The target is a DUF771 domain-containing protein from Sporolactobacillus.

Target sequence: MEQDKTFWNFKDLEQHTGYKYLWLTRNILFRPEWRKKLDADNGGPVFYPRRPGQRWKFIAEPMEQFLKDNFKDLFREAG

Starting nanobody, numbered sequentially along the chain: QVQLVESGGALVQPGGSLRLSCAASGFTLKDALMRWYRQAPGKEREWVAGMLSNGRIISYEDSVKGRFTISRDDARNTVYLQMNSLKPEDTAVYYCNVFGSSHYWGQGTQVTVSS

The two are predicted to dock like this:
């Protein structure tokens, strides 16, 4: 029986959201207000690269839930 | 040229239902973030619903949750807003909005909920 993907790489995140690396990092992943909730070091779903060449990893289900729960604030029209 | 055209707005009684459509031409909707907004007279435009490109990540404003449903028909390149249990406070001009490589707005469609 085939299982859903448990982890996303960055390409998966791009495909699921429709945004590209620069937008996602600038507007979500490296924003302090979001990072404190997202960083796996704080119990969040995102394993941030710590060294050059280290890859991003996202725990798929809680990352998707984060995007749903915060949709309005993440993807609202820029003011 | 890229175009978004909303339709389906009407006068309806409280408790009624409407389905709004937003037909896109000049680009493919499934590659974009789709949103519905509304603006009542004298009020600021407010976000109603949104859908990410995968069509699965969907969210709603609290006041419409459970009553409104956003959906997408890829074959018709059209996004919908199914509005059930309509209330007078839902009266507004409804706009669809697309964000992707560019940012586009439709012209809006009027929904009036009145006894």
């Amino acid at each position: 029986m085939e299982q859903d993907k448990t982890f996303w790489n960055f390409k998966d995140l791009e495909q699921h959201t429709g945004y590209k690396y620069l937008w996602l990092t600038r507007n979500i992943l490296f924003r302090p207000e979001w990072r404190k909730k997202l960083d796996a070091d704080n119990g969040g779903p995102v394993f941030y690269p710590r060294r050059p060449g280290q890859r991003w990893k996202f725990i798929a289900e809680p990352m998707e839930q984060f995007l749903k729960d915060n949709f309005k604030d993440l993807f609202r029209e820029a003011g | 040229q890229v175009q978004l055209v909303e339709s389906g707005g009407a006068l309806v009684q409280p408790g009624g239902s409407l389905r709004l459509s937003c037909a896109a031409s000049g680009f493919t909707l499934k590659d974009a973030l789709m949103r519905w907004y509304r603006q009542a007279p004298g009020k600021e435009r407010e976000w109603v619903a949104g859908m990410l490109s995968n069509g699965r990540i969907i969210s709603y404003e609290d006041s419409v949750k459970g009553r409104f449903t956003i959906s997408r028909d890829d074959a018709r390149n059209t996004v919908y807003l199914q509005m059930n249990s309509l209330k007078p406070e839902d009266t507004a001009v409804y706009y669809c909005n697309v964000f992707g490589s560019s940012h586009y707005w439709g012209q809006g469609t009027q929904v009036t909920v009145s006894s």

All structures and binding effects described here were predicted by computer, not measured in a laboratory.

## Trial 1: position 59

Mutating the nanobody from S to D at position 59, in CDR2, gave a far better predicted binder. The starting sequence had no reliable placement on the target. Now D59 rested against the target's F71 and K72 and formed a salt bridge with K72, a charge pairing that probably helped anchor the complex. This became the working design.

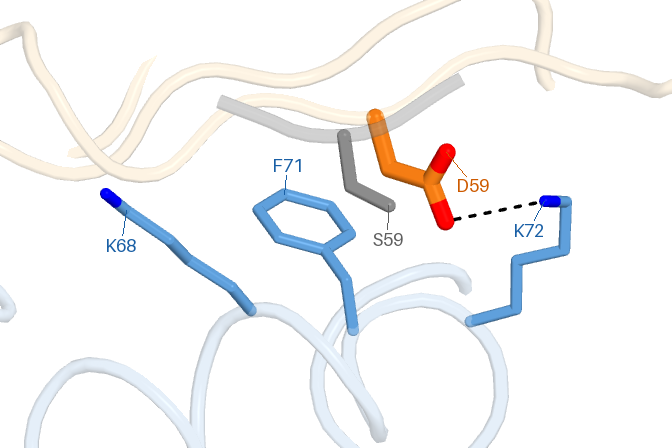
S to D at position 59, with the old side chain in gray, the new one in orange and target residues K68, F71 and K72 in blue. In every panel, a dashed line is a polar contact in that particular model; only those that persist from model to model count as bonds in the text.

## Trial 2: position 54

N to D at position 54 made a far poorer predicted binder and was dropped. N54 had lain against the target's H16, hydrogen bonding to it through backbone and side chain, whereas the variant could not be placed confidently. Aspartate adds a charge and lacks asparagine's amide donor, and either difference may have mattered.

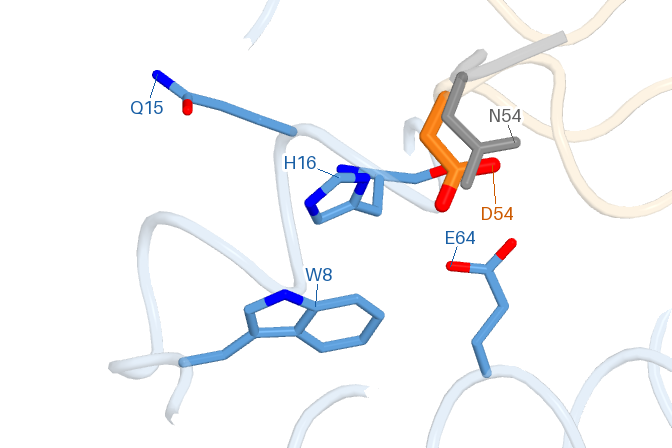
N to D at position 54, overlaid on the earlier pose near target W8, Q15, H16 and E64.

## Trial 3: position 57

With I to V at position 57, the nanobody was a far poorer predicted binder. I57 had nestled against E64, L67, K68 and F71 on a target helix. Valine is just one carbon smaller, yet the binding mode became uncertain, suggesting that this patch needed a close fit. I57 stayed.

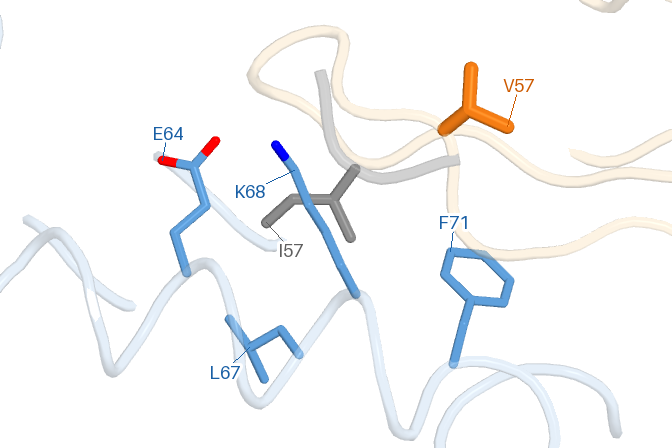
V in place of I at position 57, superimposed on the earlier pose beside target E64, L67, K68 and F71.

## Trial 4: position 50

G to F at position 50 produced a far poorer predicted binder. G50 had only grazed the target's F71, and with phenylalanine no dependable complex emerged. There was probably no room for a ring, so glycine was retained.

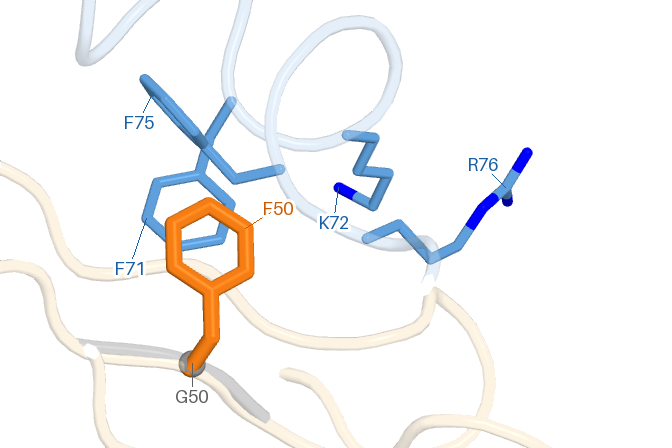
G to F at position 50, laid onto the earlier pose with target F71, K72, F75 and R76.

## Trial 5: position 59

Changing D to E at position 59 yielded a far poorer predicted binder. D59 had paired with the target's K72 while touching F71. Glutamate kept the charge but gave no settled pose, so side-chain length apparently mattered too. The working design kept D59.

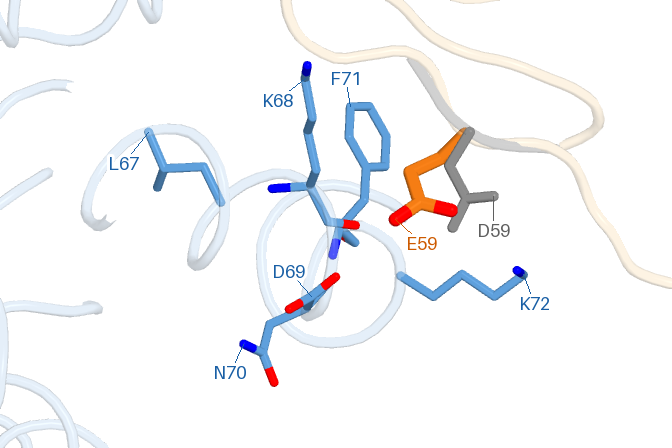
D to E at position 59, overlaid on the earlier pose beside target residues L67 through K72.

## Trial 6: positions 51 and 57

M to Y at position 51, together with I to W at position 57, made a far poorer predicted binder. M51 had just brushed the target's F71, while I57 had fitted against the helix bearing it. The variant lacked a reliable placement. Tryptophan may have overfilled that fit, or tyrosine may have disturbed CDR2, and neither was kept.

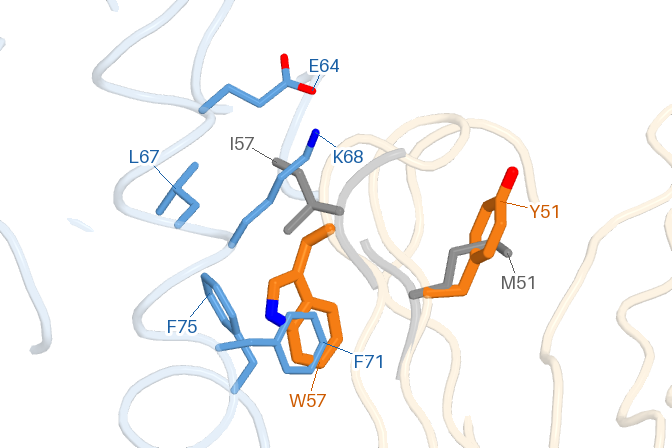
M to Y at position 51 and I to W at position 57, superimposed on the earlier pose near target E64, L67, K68, F71 and F75.

## Trial 7: positions 53 and 100

Combining S to R at position 53 with G to F at position 100 gave a far poorer predicted binder. S53 had hydrogen bonded to the target backbone from Q15 through G18, while G100, in CDR3, had made no lasting contact. The complex became uncertain, perhaps because arginine crowded that backbone, though the phenylalanine could also have contributed. Both were discarded.

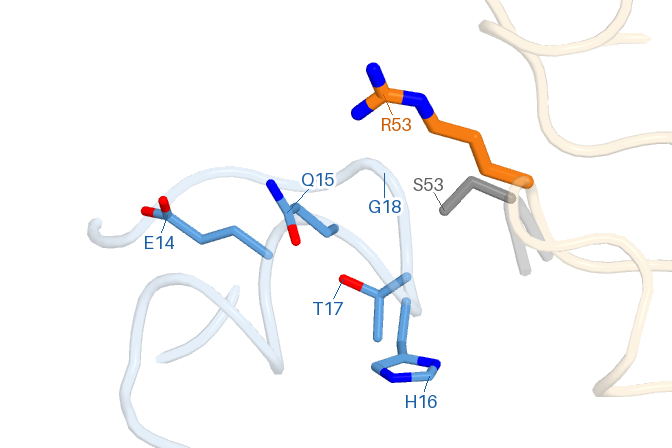
S to R at position 53, beside target residues E14 through G18.

## Trial 8: position 53

After S to P at position 53, the design was a far poorer predicted binder. S53 had shared a backbone-to-backbone hydrogen bond with the target's T17. Proline lacks a backbone NH and restricts loop shape, which may explain why no clear pose remained. It was not adopted.

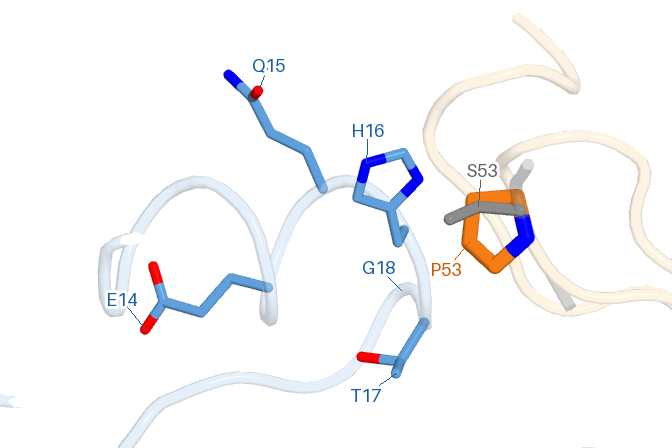
S to P at position 53, laid onto the earlier pose next to target E14 through G18.

## Trial 9: position 59

D to G at position 59 resulted in a far poorer predicted binder. Glycine had no side chain to replace aspartate's contact with the target's F71 or its salt bridge to K72, and the nanobody's placement became doubtful. D59 remained.

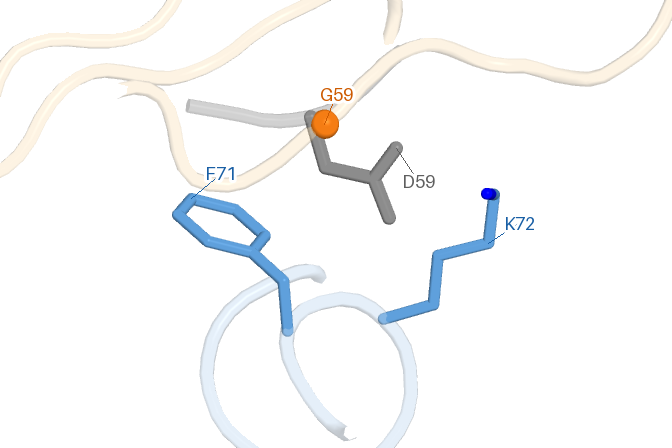
G in place of D at position 59, overlaid on the earlier pose with target F71 and K72.

## Trial 10: position 50

The mutation G to M at position 50 made a far poorer predicted binder. Where glycine had lightly touched the target's F71, methionine left no convincing complex. As a flexible chain had fared like a rigid ring, bulk itself was the likely problem. G50 stayed.

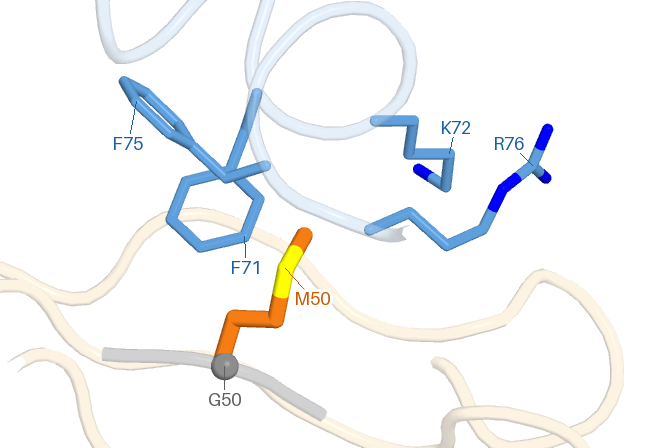
G to M at position 50, superimposed on the earlier pose near target F71, K72, F75 and R76.

## Trial 11: position 53

S to L at position 53 gave a far poorer predicted binder and was set aside. Serine's hydrogen bonds to the target backbone around H16 and T17 gave way to an uncertain pose. Leucine both removed the hydroxyl and added bulk, and this trial could not separate those effects.

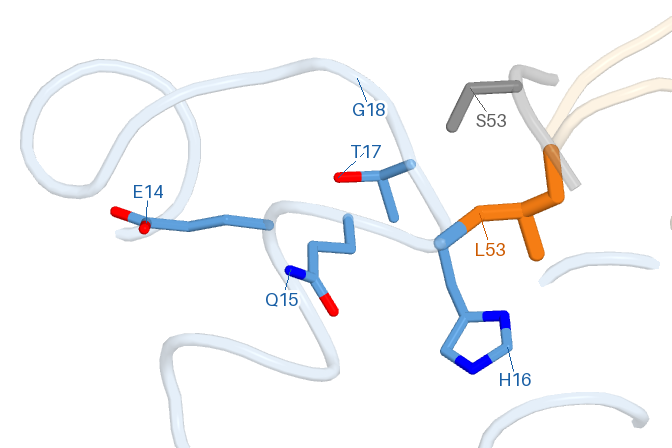
L in place of S at position 53, beside target E14 through G18.

## Trial 12: positions 29 and 53

L to I at position 29, paired with S to A at position 53, produced a better predicted binder. Position 29, in CDR1, had no persistent target contact before or after. A53 gave up serine's hydroxyl bonds, but its backbone bonded to that of the target's H16 and T17. Small size therefore seemed more important than the hydroxyl, although the gain could not be assigned to either mutation. Both entered the working design.

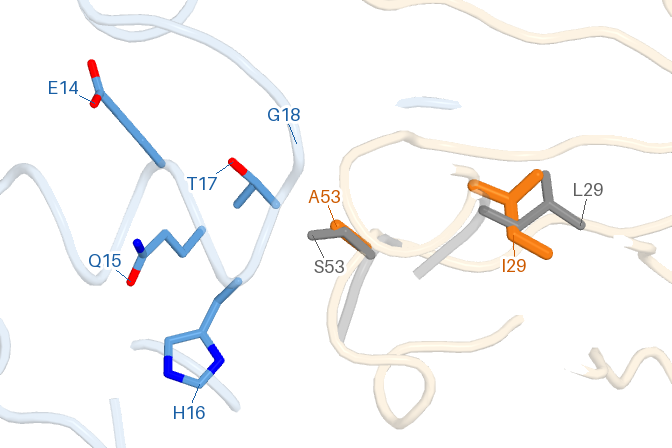
L to I at position 29 and S to A at position 53, shown with target E14 through G18.

## Trial 13: positions 32 and 35

With A to P at position 32 and R to Q at position 35, the nanobody was a poorer predicted binder. P32 sat against the target's G18 and Y19, where alanine had only skimmed G18. However, R35 had hydrogen bonded to the target backbone at F75, R76 and E77, and the shorter, neutral Q35 scarcely reached R76 and E77.

Other contacts shifted as well. The nanobody's L33 traded Y19 for F71, its Y37 switched from the backbone of R76 to that of E77, and its N54 gained a hydrogen bond to E64. A53 lost its bond to the target's H16. Losing arginine's reach was a plausible cause, but it was not tested alone. Neither mutation was kept.

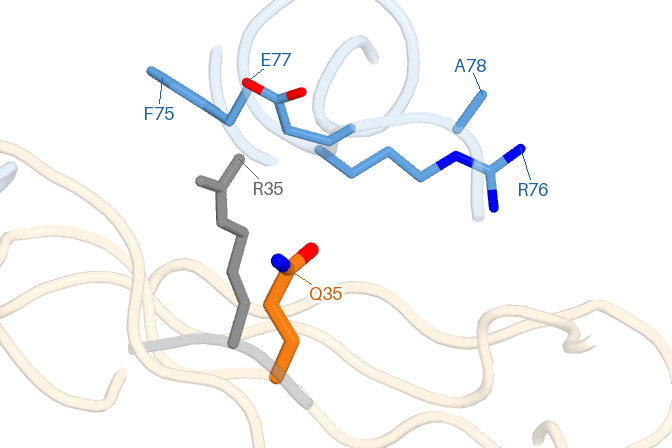
R to Q at position 35, near target F75, R76, E77 and A78.

## Trial 14: position 33

L to V at position 33, in CDR1, made a far better predicted binder. L33 had leaned on the target's Y19 and F75, whereas V33 lay against G18 and Y19. The nanobody's R35 also gained a hydrogen bond to Y19. The shorter side chain may have let this target loop settle closer, and V33 joined the working design.

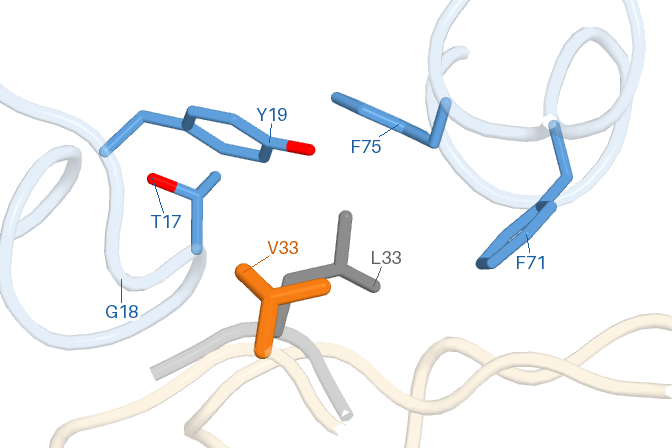
L to V at position 33, with target T17, G18, Y19, F71 and F75.

## Trial 15: positions 58 and 59

I to T at position 58, along with D to S at position 59, gave a far poorer predicted binder. Either residue at 58 made only marginal contact with the target's F71. S59 still touched F71 but lost the salt bridge to K72. Hydrogen bonds from the nanobody's Y60 backbone to K72 and from its R35 to Y19 also disappeared. Given the earlier results at 59, losing aspartate was the likelier cause, though T58 may have contributed. Both were rejected.

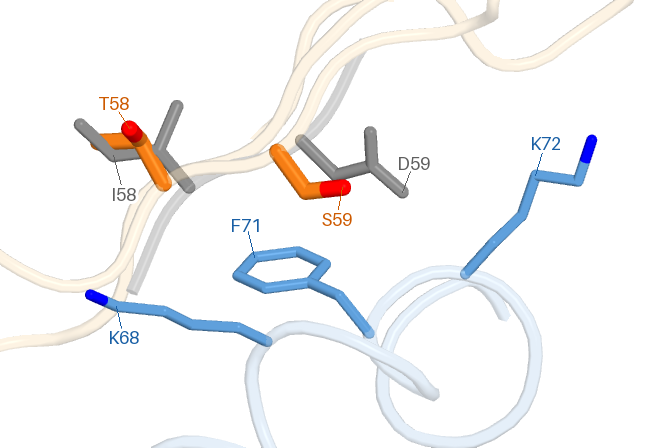
I to T at position 58 and D to S at position 59, near target K68, F71 and K72.

## Trial 16: position 53

Mutating A to L at position 53 yielded a far poorer predicted binder. A53 had paired its backbone with the target's H16 and T17, while the leucine variant had no trustworthy placement. With no hydroxyl to lose this time, the result pointed to crowding. A53 was retained.

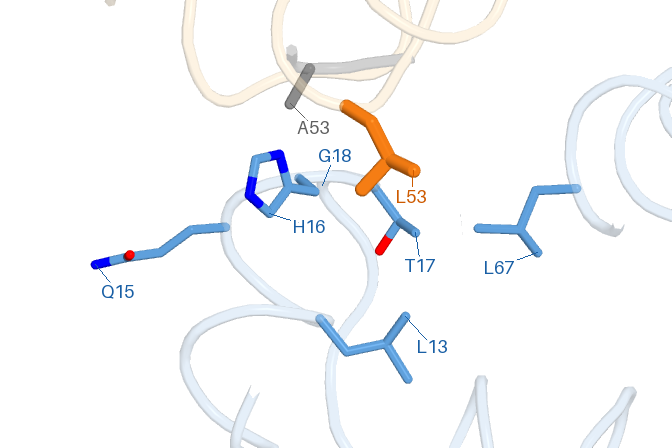
A to L at position 53, overlaid on the earlier pose with target L13, Q15 through G18 and L67.

## What the target favors

The best design came from trial 14 and carried I29, V33, A53 and D59. It was a far better predicted binder than the start, with a confidently modelled interface.

Final sequence: QVQLVESGGALVQPGGSLRLSCAASGFTIKDAVMRWYRQAPGKEREWVAGMLANGRIIDYEDSVKGRFTISRDDARNTVYLQMNSLKPEDTAVYYCNVFGSSHYWGQGTQVTVSS

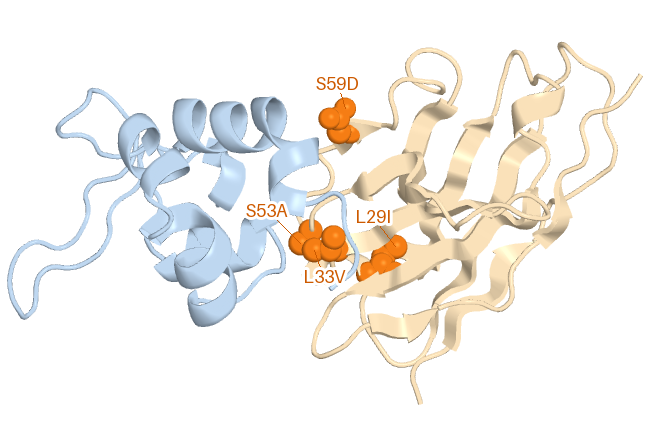
The whole final complex, with the target pale blue, the nanobody pale orange and side chains that differ from the start as orange spheres.

The predictions favored a nanobody whose CDR2 spanned the target's H16 and T17 and the helix around F71. Beside that helix they preferred aspartate at 59, pairing with K72, and isoleucine at 57 for a snug nonpolar fit. Near H16 and T17 they favored a small residue at 53, allowing backbone pairing, and asparagine at 54. In CDR1, compact valine at 33 suited the target's G18 and Y19, while arginine at 35 reached Y19 and the backbone of F75 and E77.

Positions never mutated completed the modelled interface. The nanobody's W47 and L52 covered F71, and its R56 and D62 formed salt bridges with E64 and K72, respectively. Its F99 met Y19, and its Y37, H103 and W105 gathered around A78.

The predictions disfavored bulk at 50, large residues or proline at 53, and loss of the aspartate at 59. Even conservative swaps to D54, V57 or E59 were best avoided, suggesting that this surface demanded the right size and shape as well as the right chemistry.